# Designing an antibody Fv against ribonuclease P protein component 1

The site on ribonuclease P protein component 1, from a Candidatus Bathyarchaeota archaeon, posed a problem of mixed chemistry. Its strands carried valines beside lysines and a glutamate, so a binder had to cover nonpolar surface while accommodating nearby charges. All structures and outcomes here came from computing and assessing models of the interface, and none was measured.

Target sequence: MRTPSNLAYHELIGLPVRVIDPKDNTTVFSGKVVWETKNTLIIISEKGRRLTIPKHHRVFVFKLGDKEVVLKGESIAFRPEDRTGRIDP

Starting design: VH: EVQLLESGGGLVQPGGSLRLSCAASGFTFSNYTMSWVRQAPGKGLEWVSAIGGSGGSTYYADSVKGRFTISRDNSKNTLYLQMNSLRAEDTAVYYCVKGFGRNFVLGFHIMDSWGRGTTVTVSS VL: QSVLTQPPSVSEAPGQRVTIACSGSSSNIGGLPVSWYQQLPGKAPTLLIYYDDYRGSGVSDRFSGSKSGTSASLAISGLQSEDEADYYCAALDSSRDRAVFGGGTKVTVL

The predicted pose of the binder on its target:
């Protein structure tokens, strides 16, 4: 079960997401996660465009039900199969 | 320049009430979360409460939940903390704090600008 | 007791490097961003570090943050007398409904 504390270890596909530039804490993209690689998230924007977003140097705000979860991109910069198989601390 | 000016502190008896105010300027007030953080004499920082930019989301530390109410008036650029059922343990300097990030509800976790504080003393 | 644990004090000679540990758990530091605050004597706190290792506006590059597992660290290089202050780490709680602080660390320049 995905929770704010363990989201980094779960599948992210299907979640609404905002992409934040950490230098000024502004939202630069919004959308829904459709895929990921070790170093990128792929989202479909609100306008329907497919965007490949680097995980490094970005902050991601995922919507999990009624809650928002803030993850630094470096904390999820793993291959999906490697990240989702890790033991939740 | 961001400016946060707290007022309303003072001496009150246990069980009493007090209302703190914070006048904000230098930024578009309604776009940012705001918090209250307190510091008891000689002690560390304790986060007390936060409120989203529109005023629709509020958050409280367990130590104050049910006794304190955070609010804001965006037309007056003012943050408030209504403190009821005050206890000796509430004695502290109360800081008004601006969250980081435009229209970011959880931005309160990054406290990018702080006021000078107002002192609340709860004593018999 | 603070949710996040910091040493009460650290000290070092001018020009040297000091580090401040901030220990938490998987419900905060281990999964969520960390920030650091400096409080000079008699003053309000100011933001030093956010998102684990980004410096706030105007903050000297002598200050750096890092995080490993459930522990975060603030480093001050080239220690100066002006760095004598209390330093606090902070993080989101696992509920993401609140922020928590460490107990604070007093830095003394010898």
């Amino acid at each position: 079960m995905r929770t704010p504390s363990n989201l980094a270890y779960h599948e992210l596909i299907g979640l609404p997401v905002r992409v934040i530039d950490p230098k000024d804490n502004t939202t630069v993209f919004s959308g829904k996660v459709v895929w990921e690689t070790k170093n990128t998230l792929i989202i479909i924007s609100e306008k329907g465009r497919r965007l490949t977003i680097p995980k490094h140097h970005r902050v991601f705000v995922f919507k999990l039900g009624d809650k928002e979860v803030v993850l630094k991109g470096e904390s999820i910069a793993f291959r999906p199969e490697d990240r989702t198989g890790r033991i939740d601390p | 320049e961001v400016q946060l000016l707290e007022s309303g502190g003072g001496l009150v008896q246990p069980g009493g009430s007090l209302r703190l105010s914070c006048a904000a300027s230098g930024f578009t007030f309604s776009n940012y979360t705001m918090s209250w953080v307190r510091q008891a004499p000689g002690k560390g920082l304790e986060w007390v409460s936060a409120i989203g930019g529109s005023g629709g989301s509020t958050y409280y530390a367990d130590s104050v939940k049910g006794r304190f109410t955070i609010s804001r008036d965006n037309s007056k650029n003012t943050l408030y903390l209504q403190m009821n059922s005050l206890r000796a343990e509430d004695t502290a300097v109360y800081y008004c704090v601006k969250g980081f990030g435009r229209n970011f509800v959880l931005g309160f976790h990054i406290m990018d600008s702080w006021g000078r504080g107002t002192t609340v003393t709860v004593s018999s | 007791q603070s949710v996040l644990t910091q040493p009460p004090s650290v000290s070092e000679a001018p020009g040297q490097r000091v580090t401040i540990a901030c220990s938490g758990s998987s419900s905060n530091i281990g999964g969520l961003p960390v920030s650091w605050y400096q409080q000079l004597p008699g003053k309000a706190p100011t933001l030093l570090i956010y998102y684990d290792d980004y410096r706030g506006s105007g903050v000297s590059d002598r200050f750096s943050g890092s995080k490993s597992g459930t522990s975060a660290s603030l480093a001050i290089s080239g220690l100066q007398s002006e760095d004598e202050a209390d330093y606090y780490c902070a993080a989101l709680d696992s509920s993401r409904d609140r922020a928590v602080f460490g107990g604070g660390t007093k830095v003394t320049v010898l």

Residues are numbered sequentially along each chain, without an antibody numbering scheme. Each candidate was made from, and compared with, the working design, meaning the best one up to that point.

## Candidate 1

Light-chain Tyr50 to Phe with Arg96 to Phe was predicted to be very harmful. Tyr50 had hydrogen-bonded to the target backbone at Pro22 and Lys23, while Arg96 had rested against target Lys67 and Glu68. No reliable binding geometry emerged, so the missing hydroxyl, the missing charge or both could have been responsible.

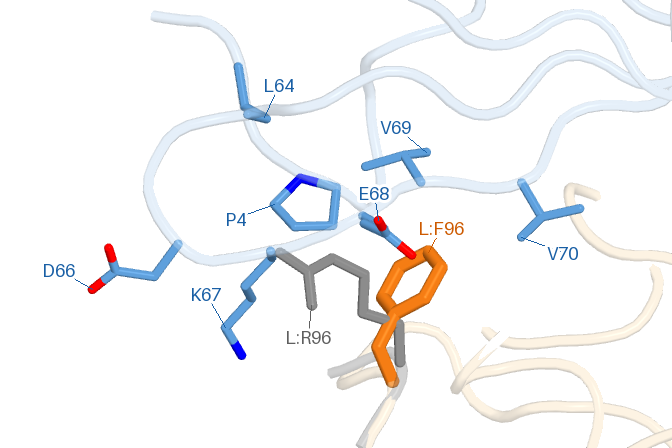
Light-chain Arg96 to Phe near target Lys67 and Glu68, with the old side chain gray, the new one orange and target residues blue. Throughout, dashed lines are the polar contacts of just the one model drawn; some don't hold up in repeat predictions, and the text doesn't count them.

## Candidate 2

Light-chain Tyr54 to Thr was computed to be strongly unfavorable. The tyrosine had lain against target Pro22, and the variant could not be placed with confidence. Aromatic rings pair well with proline, and the short, branched threonine probably could not supply that surface.

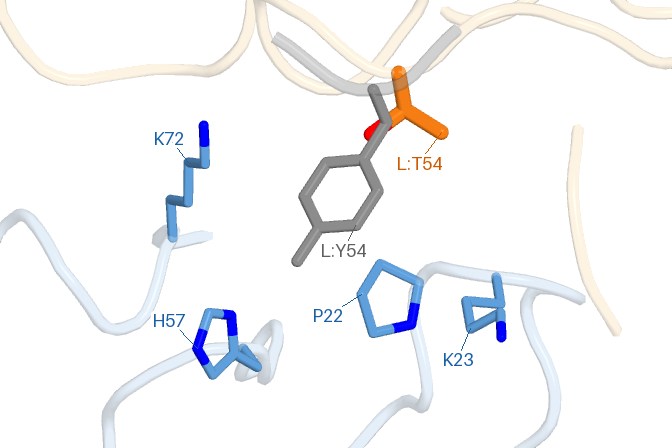
Light-chain Tyr54 to Thr near target Pro22 and Lys23.

## Candidate 3

With light-chain Tyr51 to Val and Tyr54 to Met, the Fv was expected to be a much weaker binder. Both rings had contacted target Pro22. Tyr51 had also met target Asn25 and Val59, hydrogen-bonding to Asn25 and, through its own backbone, to Lys72. The new arrangement was uncertain, but nonpolar character alone seemed insufficient to replace the pair.

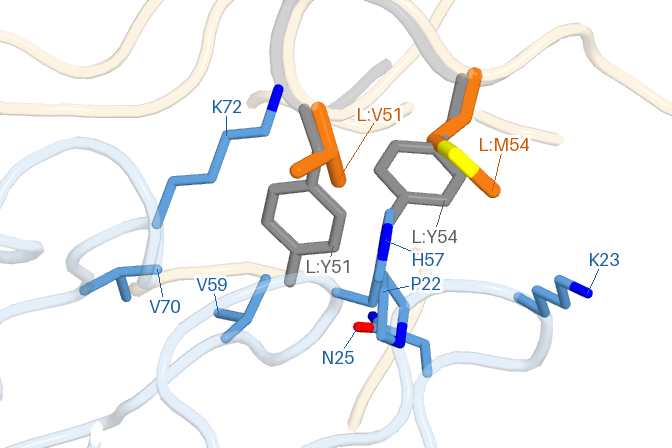
Light-chain Tyr51 to Val and Tyr54 to Met, overlaid on the earlier pose near target Pro22, Asn25 and Val59.

## Candidate 4

Heavy-chain Val105 to Tyr with light-chain Ser94 to Asn was predicted to be helpful, and both entered the working design. Where valine had only grazed target Glu68, tyrosine packed against it. Asn94 remained at the fringe of target Pro4 and Ser5, and heavy-chain Phe104 lost contact with target Val61 and Val70. The larger ring plausibly contributed, although neither mutation was tested alone.

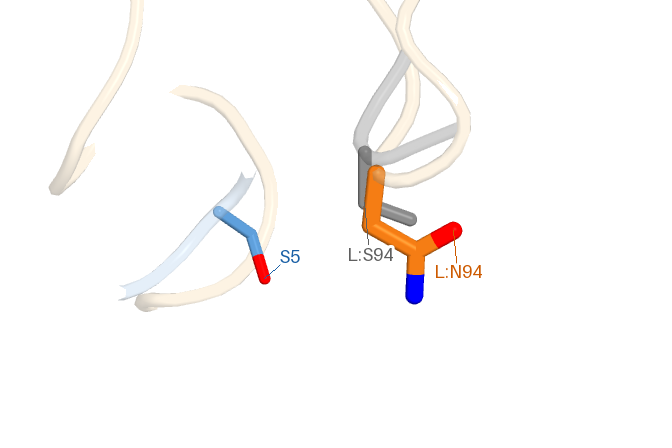
Light-chain Ser94 to Asn near target Ser5.

## Candidate 5

Light-chain Ser26 to Tyr with Tyr50 to Glu was computed to be highly unfavorable. Ser26 had scarcely reached target Ser5 and Asp88, whereas Tyr50 had hydrogen-bonded to the backbone of target Pro22. Charged glutamate cannot donate such a bond, a possible explanation that remained open without a dependable model of the complex.

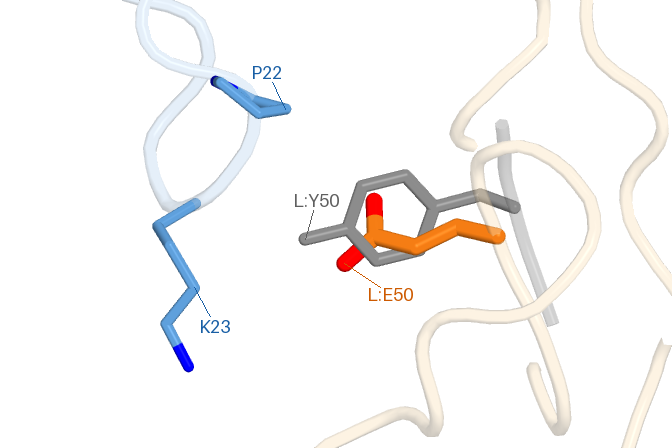
Light-chain Tyr50 to Glu, overlaid on the earlier pose near target Pro22 and Lys23.

## Candidate 6

Light-chain Tyr51 to Ser was predicted to be severely harmful. In the working design, this ring had contacted target Pro22, Asn25, Val59 and Val70. The variant had no convincing placement. Serine kept a hydroxyl but presumably lacked the reach and surface to bridge those residues.

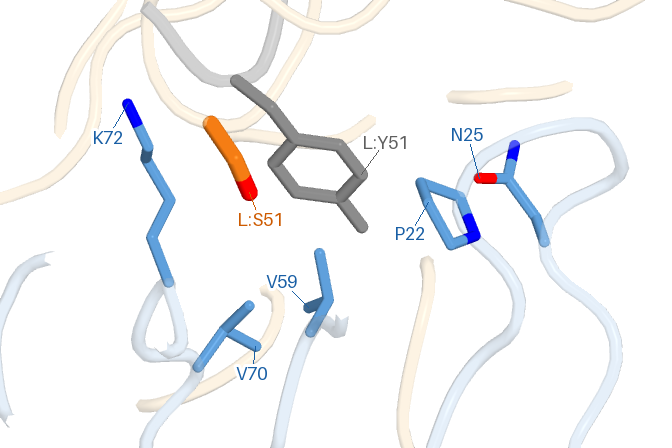
Light-chain Tyr51 to Ser near target Pro22, Asn25, Val59 and Val70.

## Candidate 7

Light-chain Pro33 to Arg was expected to give a far weaker binder. Proline had sat against target Val70, a compact nonpolar match. A long, charged side chain may have fitted poorly there, or the loop may have needed proline's rigidity. The modelled complex was too uncertain to tell.

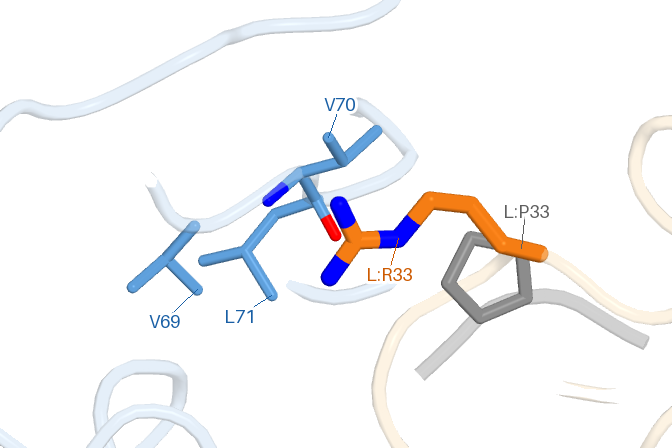
Light-chain Pro33 to Arg, overlaid on the earlier pose near target Val69, Val70 and Leu71.

## Candidate 8

Heavy-chain Phe100 to Ser with Tyr105 to Glu was computed to be unfavorable. Phe100 had covered target Asp24 and Asn25 and bonded to Asn25 through its backbone, whereas serine offered only a hydrogen bond to Asn25. Glu105 still touched target Glu68, bringing like charges together, and light-chain Arg96 lost its bond to that residue's backbone. Both reduced packing and repulsion could have contributed.

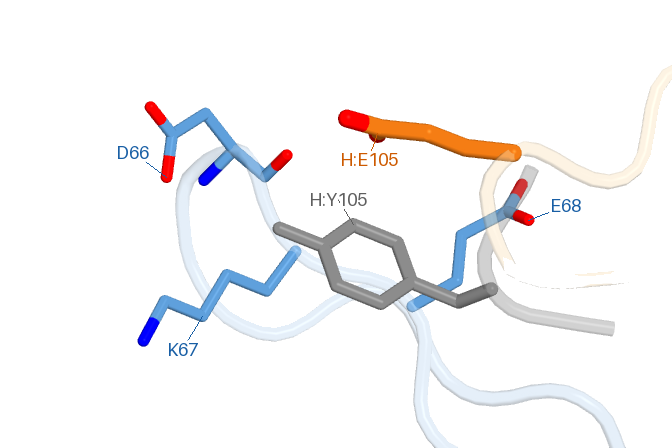
Heavy-chain Tyr105 to Glu near target Lys67 and Glu68, with the old binder overlaid on the new pose.

## Candidate 9

Light-chain Asn28 to Tyr was computed to be favorable and was kept. Neither residue contacted the target consistently, suggesting an indirect effect, perhaps on loop shape. Light-chain Asn94 took over from Arg96 in touching target Pro4 and bonding to the Glu68 backbone. Arg96 also left target Val69, while heavy-chain Leu106 gained contact with target Asn25.

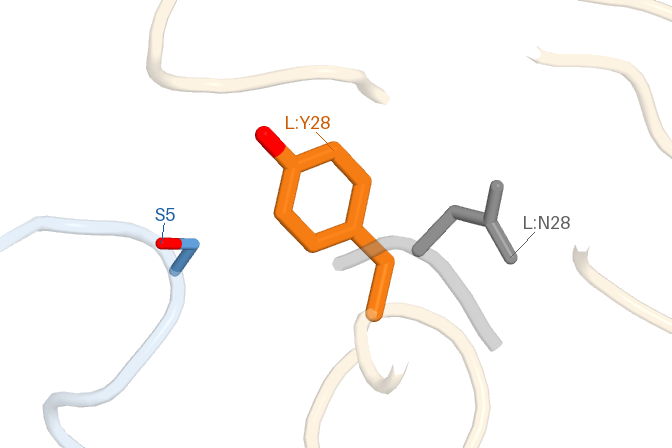
Light-chain Asn28 to Tyr near target Ser5.

## Candidate 10

Heavy-chain Gly101 to Leu with light-chain Asn94 to Ser was predicted to be very harmful. Leucine packed against target Asn25, which glycine had only brushed, and Ser94 bonded to the target backbone at Ser5 instead of Glu68. The Fv shifted, restoring heavy-chain Phe104 to the target valines but separating heavy-chain Phe100 from target Asp24 and heavy-chain Asn103 from target Glu68. The new contacts apparently did not repay those losses.

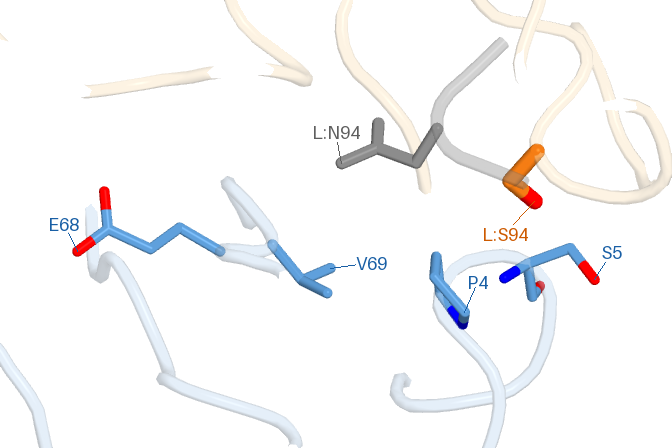
Light-chain Asn94 to Ser near target Pro4, Ser5 and Glu68.

## Candidate 11

Heavy-chain Asn103 to Asp was expected to yield a weaker binder. The amide had hydrogen-bonded to target Glu68, but aspartate made no lasting target contact, and heavy-chain Tyr105 lost its packing against target Lys67. The likely cause was the exchange of a hydrogen-bond donor for a negative charge facing glutamate.

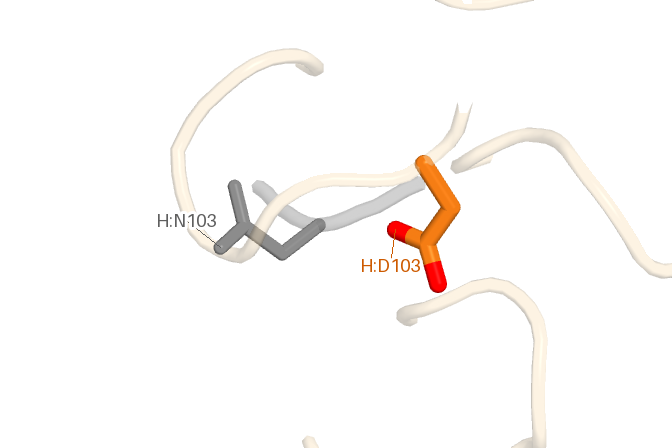
Heavy-chain Asn103 to Asp, with the old binder overlaid on the new pose and no target residue drawn.

## Candidate 12

Light-chain Ser27 to Trp with Tyr51 to Trp was predicted to be harmful. Trp27 expanded a marginal contact with target Ser5 into packing against Ser5, Asn6, Tyr9 and Asp88. Trp51 preserved the tyrosine's hydrogen bonds but packed against target Val70 instead of Asn25. Heavy-chain Phe100 and Leu106 also lost interactions around target Asp24 and Asn25, which may have outweighed the added surface.

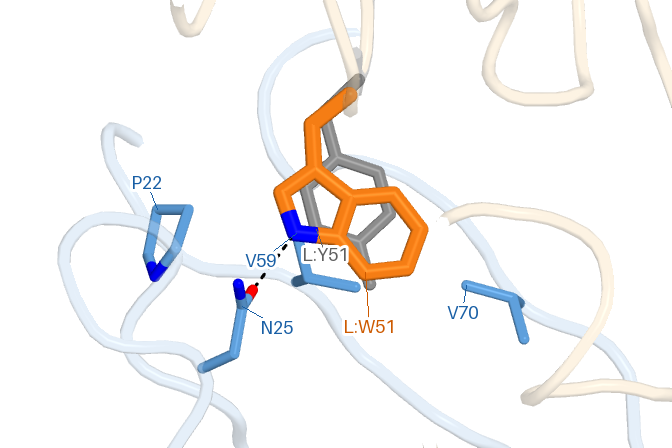
Light-chain Tyr51 to Trp near target Pro22, Asn25, Val59 and Val70.

## Candidate 13

Light-chain Asp97 to Gln was computed to be unfavorable. A salt bridge with target Lys67 gave way to simple packing and a bond to the Glu68 backbone. Light-chain Asp52 gained a salt bridge with target Lys72, but heavy-chain Asn103, Tyr105 and Leu106 all lost contacts. The original charge pair may have helped position both chains.

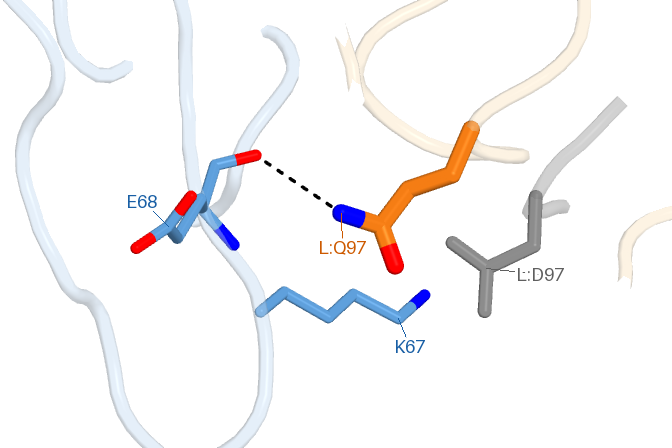
Light-chain Asp97 to Gln near target Lys67 and Glu68.

## Candidate 14

Carrying heavy-chain Gly101 to Lys and light-chain Tyr54 to Arg, this candidate was expected to be a much weaker binder. Glycine had skimmed target Asn25, and tyrosine had covered target Pro22. No trustworthy geometry was found. Ring loss, crowding and added positive charge near the target's lysines were all possible causes.

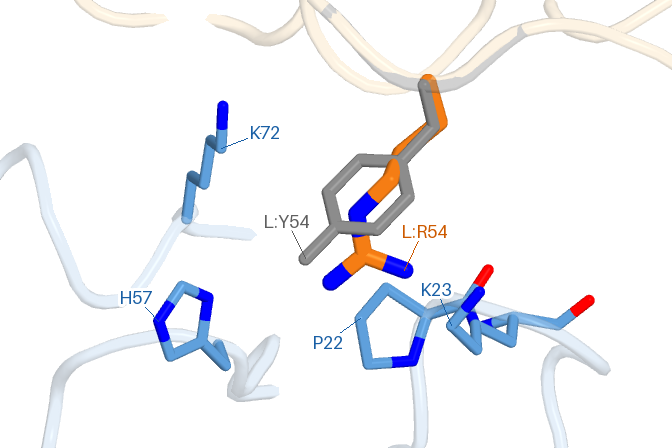
Light-chain Tyr54 to Arg, overlaid on the earlier pose near target Pro22, Lys23 and Lys72.

## Candidate 15

Heavy-chain Asn103 to Trp with light-chain Gly31 to Val was predicted to be highly harmful. Valine packed against target Ala8, Tyr9 and Leu71, which glycine had hardly reached, but Trp103 lost the bond to target Glu68 and found no stable partner. Heavy-chain Phe104 gained contacts as Tyr105 and Leu106 lost others, suggesting a costly loop rearrangement.

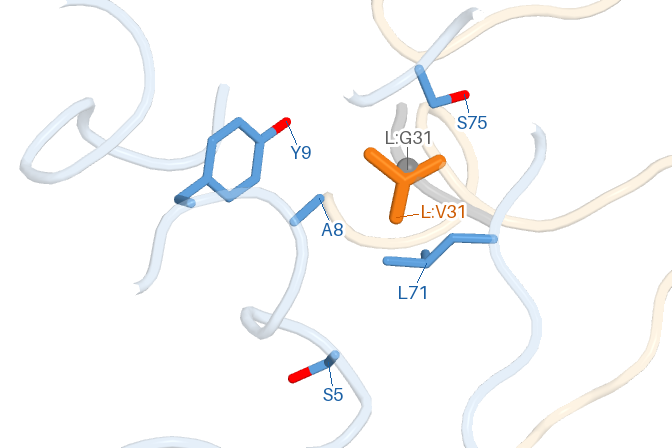
Light-chain Gly31 to Val near target Ala8, Tyr9 and Leu71.

## Candidate 16

Light-chain Gly31 to Leu with Asp53 to Ser was computed to be strongly unfavorable. Leu31 met target Tyr9 and bonded through its backbone to target Ser75, while Ser53 gave up the salt bridge with target Lys72. Heavy-chain contacts around target Asn25 also changed. The lost charge pair was a plausible cost, though inseparable from the glycine replacement.

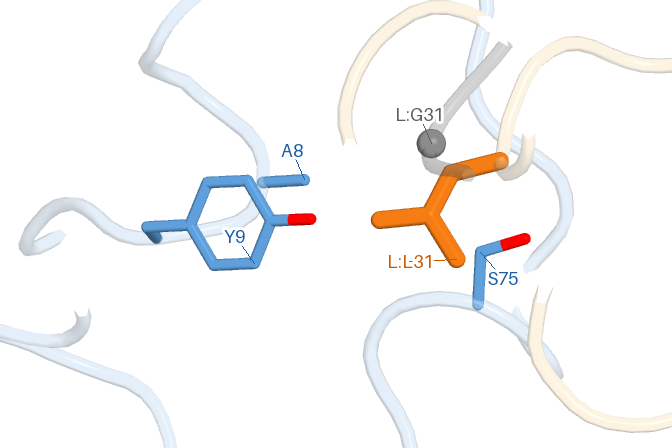
Light-chain Gly31 to Leu near target Ala8, Tyr9 and Ser75.

## Candidate 17

Light-chain Tyr28 to Arg with Asn94 to Thr was expected to give a stronger binder, and both joined the working design. Position 28 still had no steady target partner. Thr94 kept contact with target Pro4 and exchanged the Glu68 backbone bond for packing against Lys67. Its methyl group may have suited the lysine's hydrocarbon stem, but the contacts did not establish which mutation helped.

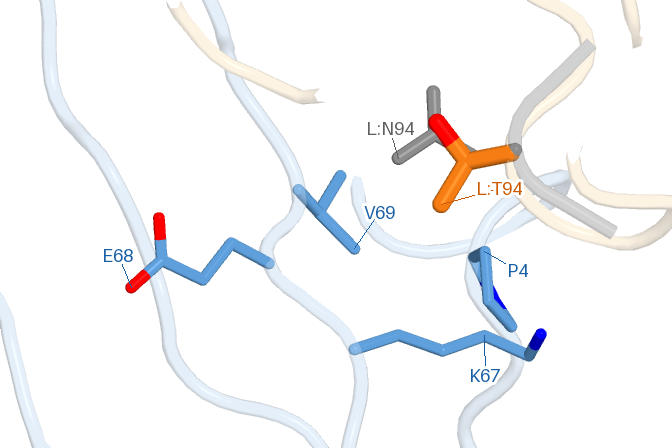
Light-chain Asn94 to Thr near target Pro4, Lys67 and Glu68.

## Candidate 18

Light-chain Gly31 to Phe was predicted to be harmful. The ring packed against target Ala8 and Tyr9, where glycine had made only glancing contact, so the contacts did not explain the result. The loop may have depended on glycine's small size or backbone freedom, consistent with the valine and leucine candidates.

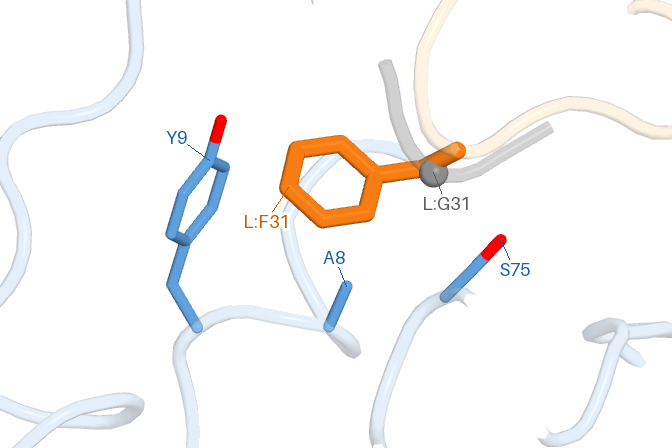
Light-chain Gly31 to Phe near target Ala8, Tyr9 and Ser75.

## The final design

Candidate 17 was the best overall and was expected to be a much stronger binder than the starting design, with moderate confidence in its modelled interface. Its net mutations were heavy-chain Val105 to Tyr and light-chain Asn28 to Arg and Ser94 to Thr.

Final sequence: VH: EVQLLESGGGLVQPGGSLRLSCAASGFTFSNYTMSWVRQAPGKGLEWVSAIGGSGGSTYYADSVKGRFTISRDNSKNTLYLQMNSLRAEDTAVYYCVKGFGRNFYLGFHIMDSWGRGTTVTVSS VL: QSVLTQPPSVSEAPGQRVTIACSGSSSRIGGLPVSWYQQLPGKAPTLLIYYDDYRGSGVSDRFSGSKSGTSASLAISGLQSEDEADYYCAALDTSRDRAVFGGGTKVTVL

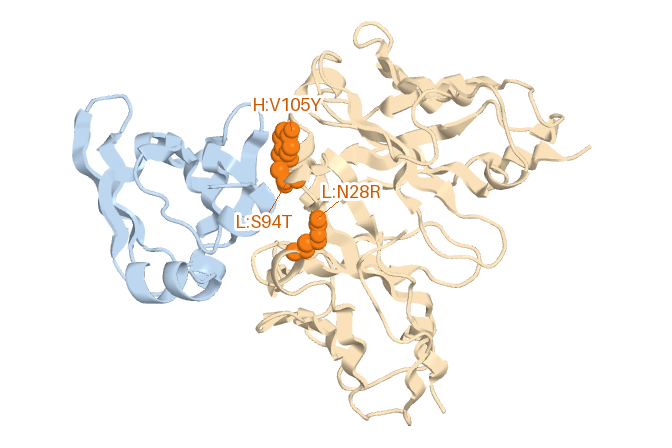
The whole final complex, with the target pale blue, the binder pale orange and side chains differing from the start as orange spheres.

## What the predictions favored

Around target Pro22, Lys23 and Asn25, the predictions favored tyrosines at light-chain positions 50, 51 and 54, providing ring surface and, at 50 and 51, hydrogen bonds. Single mutations supported Tyr51 and Tyr54, as well as compact light-chain Pro33 against target Val70. Support for Tyr50, and for heavy-chain Phe100 over target Asp24 and Asn25, came from paired mutations.

The target's charges were best met by complementary partners: light-chain Asp97 for Lys67, the heavy-chain Asn103 amide for Glu68 and, less certainly, light-chain Asp53 for Lys72. The preferred combination also included packing from heavy-chain Tyr105 and light-chain Thr94 beside target Lys67, with light-chain Arg28 outside steady contact.

The changes to avoid were shrinking the interface aromatics, removing salt bridges, placing acids beside target Glu68 and enlarging light-chain Gly31 or, on weaker evidence, heavy-chain Gly101. Bulkier side chains often added local contacts while lowering predicted binding, so the predictions favored additions that left the central rings and charge pairs in place.